# Editing a minibinder against a WYL domain-containing protein

The target is a WYL domain-containing protein from Pirellula sp. SH-Sr6A.

Target sequence: MELNGGKGRAMNAKEMVAINRAMQNPDDLVVQLQYIDKAGIITERVISPIRWLGGQSLLALCLCRETPRRFELARCSQIRLVRADDVLMPVPIRTIESATSLEPCLT

Starting binder sequence: SLRRKVQRLRIRAGREFADFVGRYPEDFRRLRRMLERMLAFLARAMRGELAGLSPEQVDAVLEGMFHAFKREVRAATREKRRQQ

Predicted complex (target, then binder):
């Protein structure tokens, strides 16, 4: 159960394509992902990617806070595209679980 | 619809601000305040709290705020280039 769903880790090609599509089509597409912070807290975020930073991080607008943010790629998971028109801002930040709890990820 | 126009403007304005911060990670409080004011105006428009403004007037105010914001981003970019 504590299966290594934290693939965090090199981002695979499918995830990179999704991020690039949203980056190139910001009026139409945004990205939903799970992000683990330094404290080990996992939250669900919706972002608009702006550009890659140095191969290991991503500059994006966080639609949850409507502020710029650097996202470390190794801390990102569950990346999927979402239509921008389906997002109602402000997007609430939803805590999923603390990494220290080790509760199984069942998604 | 107004909801979709607001969402697209929020994303576009936010990305302009974020791109500037990504290039020049120094203090950006003035640009942040301009963005926050624009977004606050949009939020009030969505809630119907802008008494006496027609949709056309709301659009004109938003366009003006966005143009002013873009102008300030460009001016700040020029100033940073002069310092480097």
């Amino acid at each position: 159960m504590e299966l290594n769903g934290g693939k965090g880790r090199a981002m695979n090609a499918k995830e990179m394509v999704a991020i690039n599509r949203a980056m190139q089509n910001p009026d139409d597409l945004v990205v939903q992902l799970q992000y683990i912070d330094k404290a080990g807290i996992i939250t669900e975020r919706v972002i608009s990617p702006i550009r890659w930073l140095g191969g290991q991080s991503l500059l994006a607008l966080c639609l949850c806070r409507e502020t710029p943010r650097r996202f470390e790629l190794a801390r990102c998971s569950q990346i999927r595209l979402v239509r921008a028109d389906d997002v109602l801002m402000p997007v609430p930040i939803r805590t999923i679980e603390s990494a220290t709890s080790l509760e199984p990820c069942l998604t | 619809s107004l909801r979709r126009k607001v969402q697209r403007l929020r994303i576009r304005a936010g990305r302009e601000f974020a791109d500037f911060v990504g290039r020049y990670p120094e203090d950006f409080r003035r640009l942040r305040r301009m963005l926050e004011r624009m977004l606050a105006f949009l939020a009030r428009a969505m809630r119907g709290e802008l008494a006496g403004l027609s949709p056309e007037q709301v659009d004109a105010v938003l366009e003006g705020m966005f143009h002013a914001f873009k102008r300030e981003v460009r001016a700040a970019t020029r100033e940073k280039r002069r310092q480097q």

Every structure and every effect on binding described here comes from computation, not from experiment.

## R3→T + R10→K

Both arginines lie in the binder's first helix. The starting design has no reliable placement on the target, so neither has an assignable partner. This mutant is predicted to bind worse. Its placement is uncertain too, leaving no contacts to explain the drop, and the starting design remains the running best.

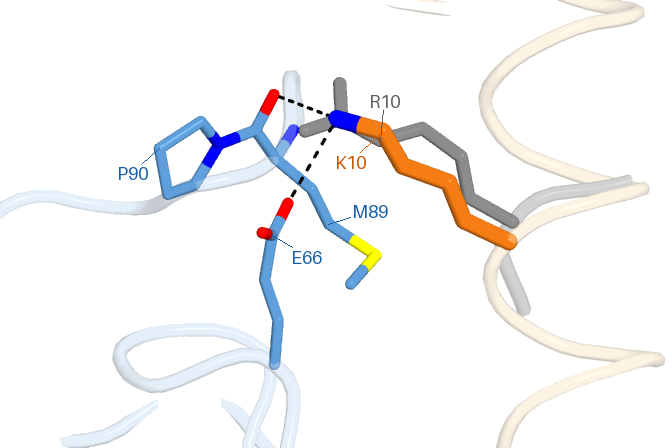
R10→K near target E66, M89 and P90, with the old side chain gray, the new one orange and target residues blue. The close-ups each come from a single predicted structure, whose polar contacts are dashed; the discussion ignores those that don't recur across predictions.

## L35→M

L35, in helix 2, likewise has no known partner. The predicted outcome is no real change in binding. Methionine is a more flexible hydrophobic residue of similar size, and the binder still finds no definite position. The edit is not kept.

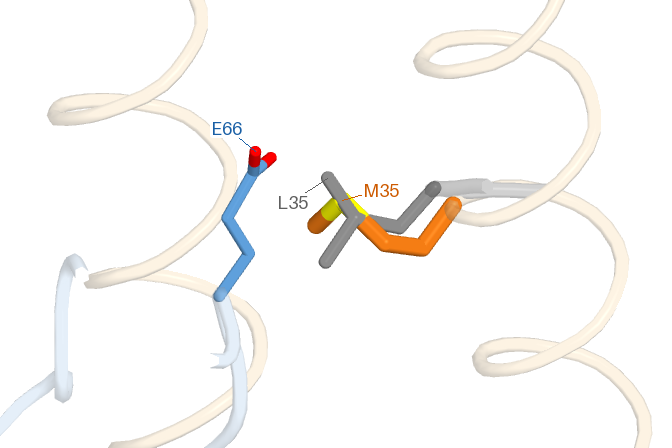
L35→M, with target E66.

## R12→E + A18→L + D19→T + L39→W

L39 is in helix 2 and the others are in helix 1, all without established contacts. What this mutant does to predicted binding is reduce it. It reverses one charge, removes another and adds bulk, but without a dependable model of the complex the cause is unknown. The starting design stays.

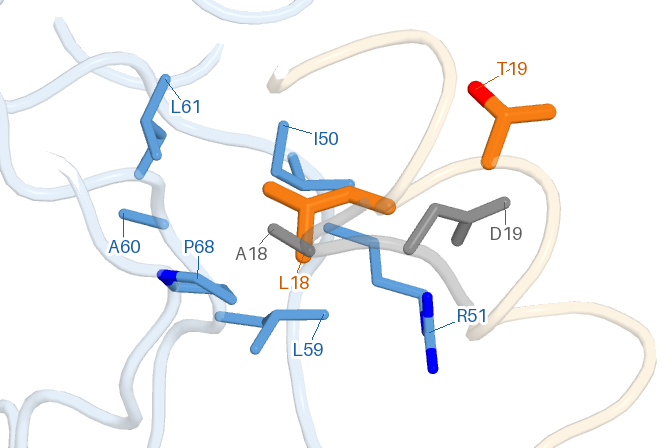
A18→L and D19→T, with target I50, R51, L59, L61 and P68.

## Q7→H + G22→H + R30→P + F66→W

Q7 and G22 are in helix 1, R30 is in helix 2 and F66 is in helix 3, and none can be assigned a partner. The computed verdict is improved binding, and this mutant becomes the running best.

The binder now has a definite position. H7 hydrogen-bonds to the backbone of target A84 and V87 and rests against target M89, while H22 lies against the target's strand residues L53 and L59. Histidine plausibly suits both sites because its ring offers a flat face as well as hydrogen-bonding nitrogens. P30 and W66 make no lasting target contact, but they could affect the binder's fold, so no single edit gets the credit.

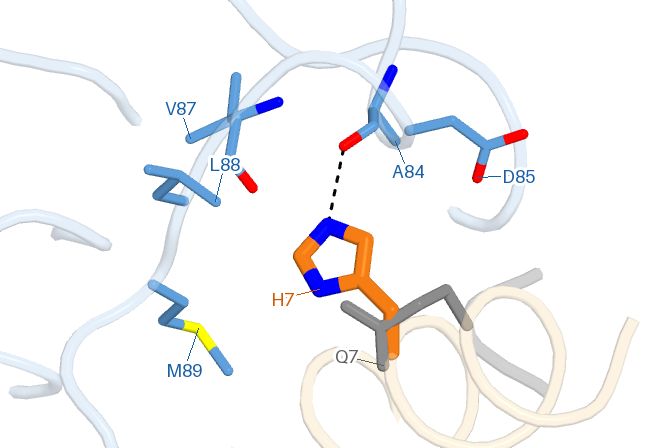
Q7→H, with target A84, D85, V87, L88 and M89.

## R3→F + R15→Q + R32→E + L39→Q

In helix 1, R3 has no regular partner. R15, however, lies against target P26, S48, I50 and L61 and hydrogen-bonds to target S48 and the P49 backbone. In helix 2, R32 grazes target I96 and L39 contacts target I93.

Introducing these edits is expected to lower binding sharply, so they are dropped. The binder's placement becomes uncertain again. R15→Q is a natural suspect, since glutamine lacks arginine's reach, though the accompanying edits may contribute.

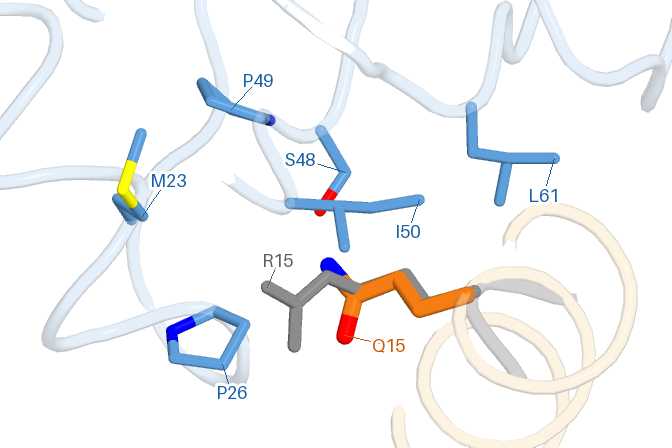
R15→Q, with the mutant laid onto the earlier design's pose, near target P26, S48, P49, I50 and L61.

## I11→F + L42→A

I11, in helix 1, only brushes target P26, S48, L61, L63, A84 and M89. L42, in helix 2, has no steady partner. My read of the prediction is a gain in affinity, and both edits enter the running best.

F11 sits firmly against target P26, V30, S48, L63 and M89, while A42 makes no lasting contact. The ring probably fills a largely hydrophobic hollow that isoleucine could not, although it is not tested alone.

The binder also shifts. R4 trades its salt bridge with target D85 for a hydrogen bond to that residue's backbone and a contact with target L88. H7 gains a backbone hydrogen bond at target M89 and loses the one at A84, and R8 loses its salt bridge to target D28.

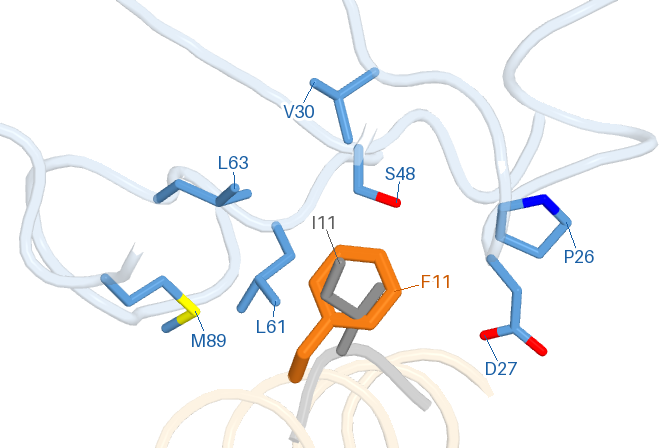
I11→F, with target P26, V30, S48, L61, L63 and M89.

## G14→K

G14, in helix 1, has no side chain and no steady target contact. This mutant is predicted to bind far better, and it becomes the running best.

K14 lies against target L61 and hydrogen-bonds to the backbone of target E66. The neighboring F11 gains contact with target L61 and loses it with M89. Here the gain belongs to one edit. Lysine probably works because its hydrocarbon stem covers the leucine while its amino group reaches a backbone oxygen. Replacing glycine may also steady the helix.

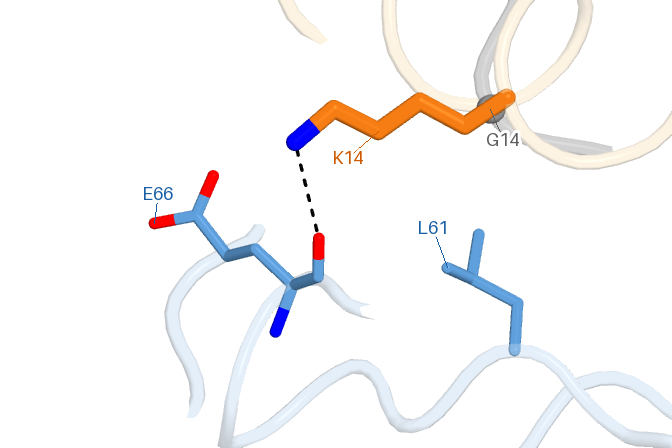
G14→K, with target L61 and E66.

## R4→N + R8→K + R10→Q + K14→Q

All of these lie in helix 1. R4 contacts target D85 and L88 and hydrogen-bonds to the backbone of target D85 and V87. R8 skims target D85, R10 forms a salt bridge with target E66, and K14 engages target L61 and the E66 backbone.

The modelled outcome is a large loss of binding, and the running best stands. The mutant cannot be placed reliably. Its shorter, neutral amides probably cannot replace long cationic side chains near the target's acidic residues.

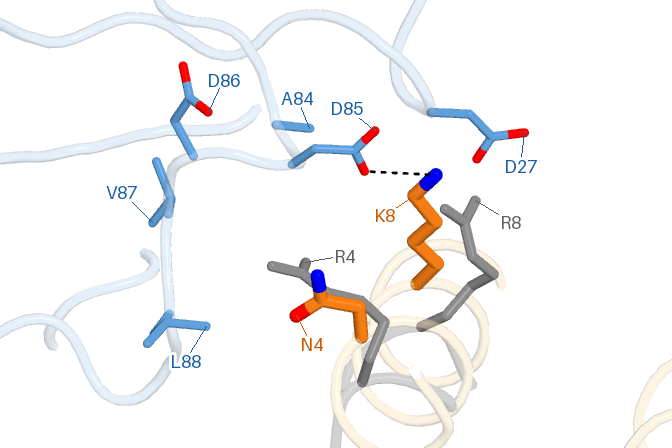
R4→N and R8→K, with target D27, D85, V87 and L88.

## R8→E + R12→L + D19→E + H22→F

Along helix 1, R8 grazes target D85 and R12 forms a salt bridge with target D27. D19 contacts target I50 and pairs with target R51, and H22 covers target L53 and L59. Relative to the running best, this mutant greatly reduces predicted binding and is set aside.

E8 has no steady partner, and L12 merely brushes target D27. E19 keeps its salt bridge but loses target I50, F22 keeps only target L59, and R23 no longer rests against target R51. The lost charge pairing and thinner packing probably add up.

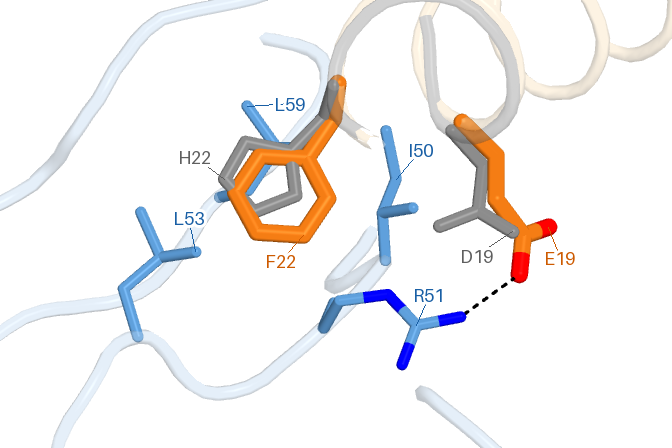
H22→F and D19→E, with target I50, R51, L53 and L59.

## H7→E + T77→I

H7 lies against target L88 and M89 and hydrogen-bonds to the M89 backbone. T77, in helix 3, has no regular partner. The predicted verdict is much reduced binding, so neither edit is kept.

E7 retains only target L88, and I77 makes no steady contact. R4 loses its hydrogen bond to target V87 and R23 its packing against target R51, though R10 gains contact with target M89 and K14 packs against target E66. The likelier culprit is glutamate, which lacks a ring and cannot ordinarily donate a hydrogen bond to a backbone oxygen.

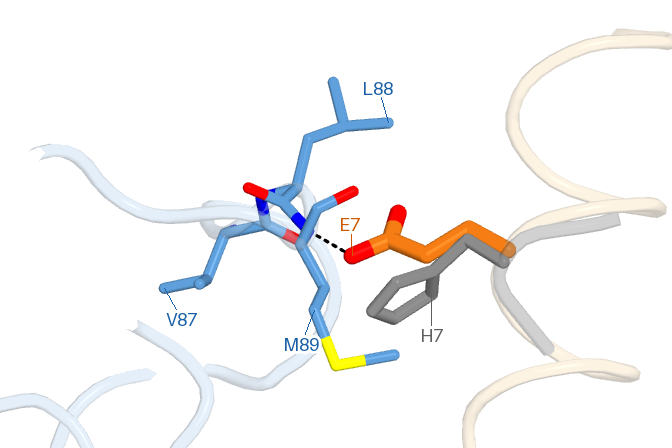
H7→E, with target V87, L88 and M89.

## R4→W + H7→W + H22→F + R23→Q

R4 and H7 hold the target's D85–M89 stretch, and H22 covers target L53 and L59. R23, also in helix 1, rests against target R51 despite their like charges. Introducing these edits lowers computed binding greatly, and the running best is unchanged.

W4 touches target D85 and W7 touches target V87, L88 and M89, but the backbone hydrogen bonds at both positions are gone. F22 keeps both leucines, while Q23 only grazes target R51. K14 also loses its hydrogen bond, and R15 its contact with target L61. Aromatic bulk seems a poor substitute for well-placed hydrogen bonds.

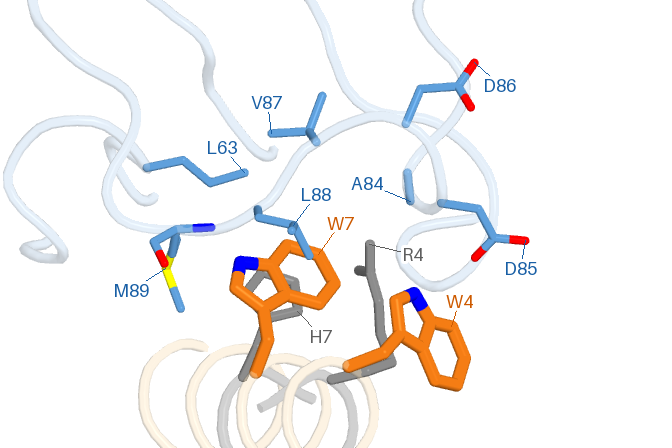
H7→W and R4→W, with target D85, V87, L88 and M89.

## R4→L + K14→P + A18→I + H22→Q

R4 engages target D85, V87 and L88, and K14 engages target L61 and E66. A18 sits against target P68, and H22 against target L53 and L59. My read of the model is a large loss in affinity, and the mutant is discarded.

No dependable placement remains. Proline probably distorts helix 1 besides removing lysine's contacts. Leucine's side chain cannot make R4's hydrogen bonds, and isoleucine may crowd target P68.

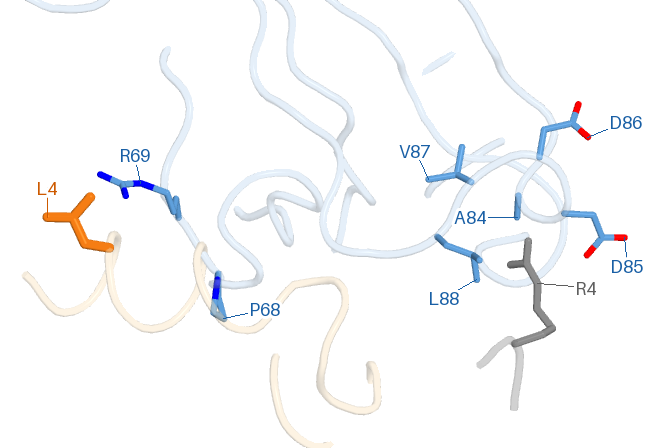
R4→L, with the mutant laid onto the earlier design's pose, near target D85, V87 and L88.

## R10→M + R15→I + A18→R + R23→K

R10 pairs with target E66, and R15 reaches target P26, S48, P49, I50 and L61. A18 touches target P68, and R23 touches target R51. This mutant is predicted to bind far worse and is not carried forward.

The binder adopts a different position, where none of the new residues has a steady partner. Losing R10's charge and R15's hydrogen bonds, while putting a long side chain in alanine's place, probably undermines the earlier fit.

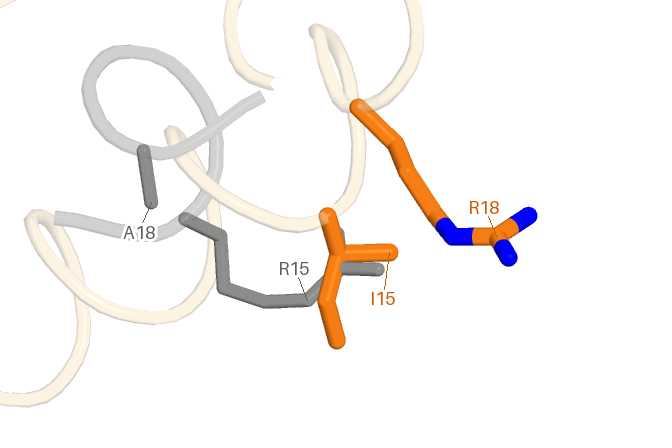
R15→I and A18→R, with the old binder laid onto the new pose and no target residue close enough to draw.

## H67→E

H67, in helix 3, makes no lasting target contact. The computed outcome is no real change in binding. E67 finds no partner either, which probably explains why the new charge is tolerated. The running best keeps H67.

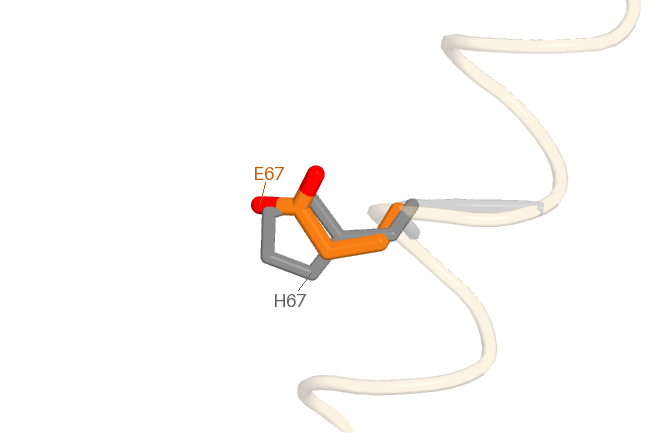
H67→E, with no target residue near enough to show.

## R10→A + F11→Y + R12→T + R23→F

R10 and R12 form salt bridges with target E66 and D27, respectively. F11 sits among target P26, V30, S48, L61 and L63, and R23 lies against target R51. The mutant's predicted effect on binding is a steep reduction, so it is dropped.

Y11 keeps the ring's contacts, adds target M89, and hydrogen-bonds to target S48 and the P26 backbone. V21 also reaches target P68. However, both salt bridges vanish: A10 only skims target M89, and T12 has no steady partner. F23 just brushes target R51, R15 and D19 lose target I50, and H22 loses target L53. These losses may mask a useful tyrosine, or tyrosine may help cause them.

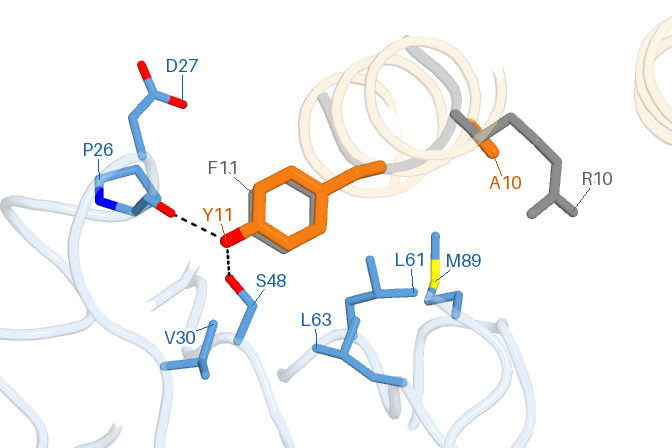
F11→Y and R10→A, with target P26, V30, S48, L61, L63 and M89.

## D27→G

The binder's own D27 lies in a loop and has no regular target partner. The modelled verdict is unchanged binding. G27 has none either, suggesting that this side chain matters little to the interface. The edit is not adopted.

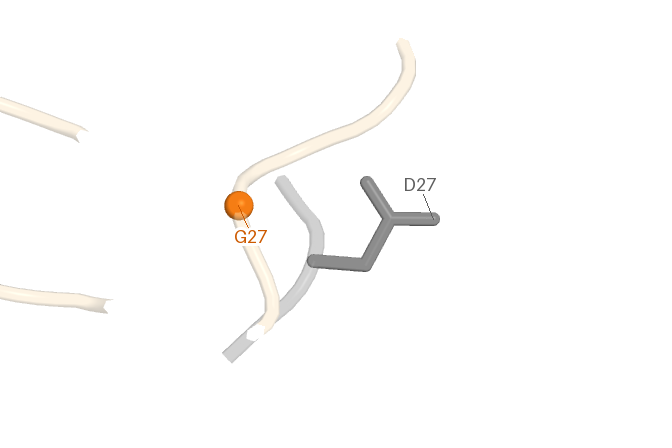
Binder D27→G, with no target residue close enough to draw.

## E16→L + F41→Y

Neither E16 in helix 1 nor F41 in helix 2 steadily touches the target. Introducing these edits is expected to leave binding intact. L16 and Y41 also lack partners, so even the contacting helix appears to have a tolerant position. The running best stays as it is.

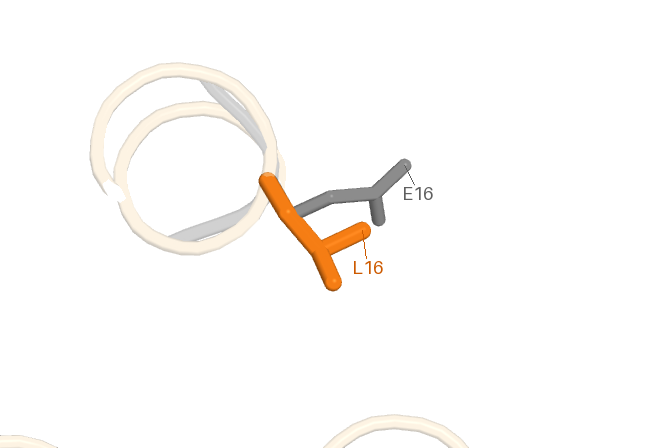
E16→L, with no target residue near enough to show.

## D59→E

D59, in helix 3, has no lasting target contact. My read of the prediction is no real difference in affinity. E59 preserves the charge and still engages nothing on the target, and the edit is not kept.

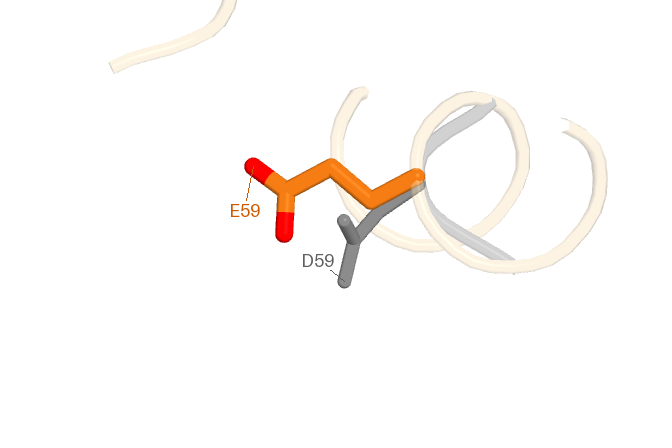
D59→E, with no target residue close enough to draw.

## The overall best design

The overall best carries Q7→H + I11→F + G14→K + G22→H + R30→P + L42→A + F66→W. It is predicted to bind far better than the starting design, through a confidently modelled interface.

Final binder sequence: SLRRKVHRLRFRAKREFADFVHRYPEDFRPLRRMLERMLAFAARAMRGELAGLSPEQVDAVLEGMWHAFKREVRAATREKRRQQ

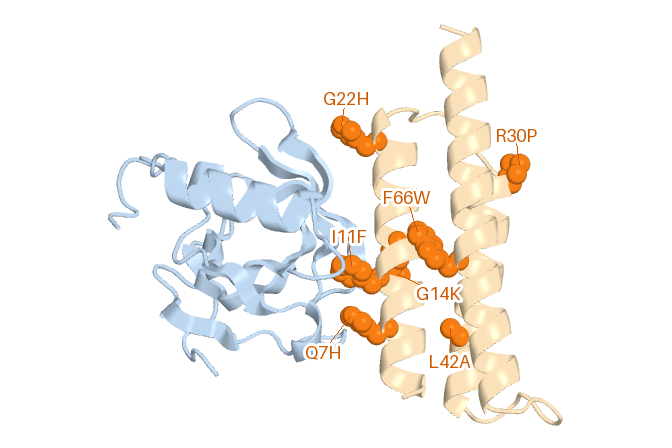
The whole final complex, with the target pale blue, the binder pale orange and side chains that differ from the start as orange spheres.

## What this target wants from a binder

The predictions favor one helix that combines hydrophobic packing with hydrogen bonds and salt bridges. At its center they favor an aromatic ring at binder position 11, among target P26, V30, S48, L61 and L63. Beside it go long cationic side chains: K14 for target L61 and the E66 backbone, and R15 for target P26, S48–I50 and L61. Only K14's benefit is isolated, and the other preferences are inferred from contacts and grouped edits.

Near the start of the helix, the models favor hydrogen-bond donors, R4 and H7, for the backbone of target D85, V87 and M89. R10 and R12 supply positive charge for target E66 and D27. Farther along, small A18 fits against target P68, acidic D19 pairs with target R51, and H22 covers target L53 and L59. R23 also touches target R51, but its like charge makes its value uncertain.

The predictions argue against stripping these charges, trading backbone hydrogen bonds for bulk, placing an acid at position 7, or putting proline within the contacting helix. Mutants that change only residues without target contacts show little predicted effect.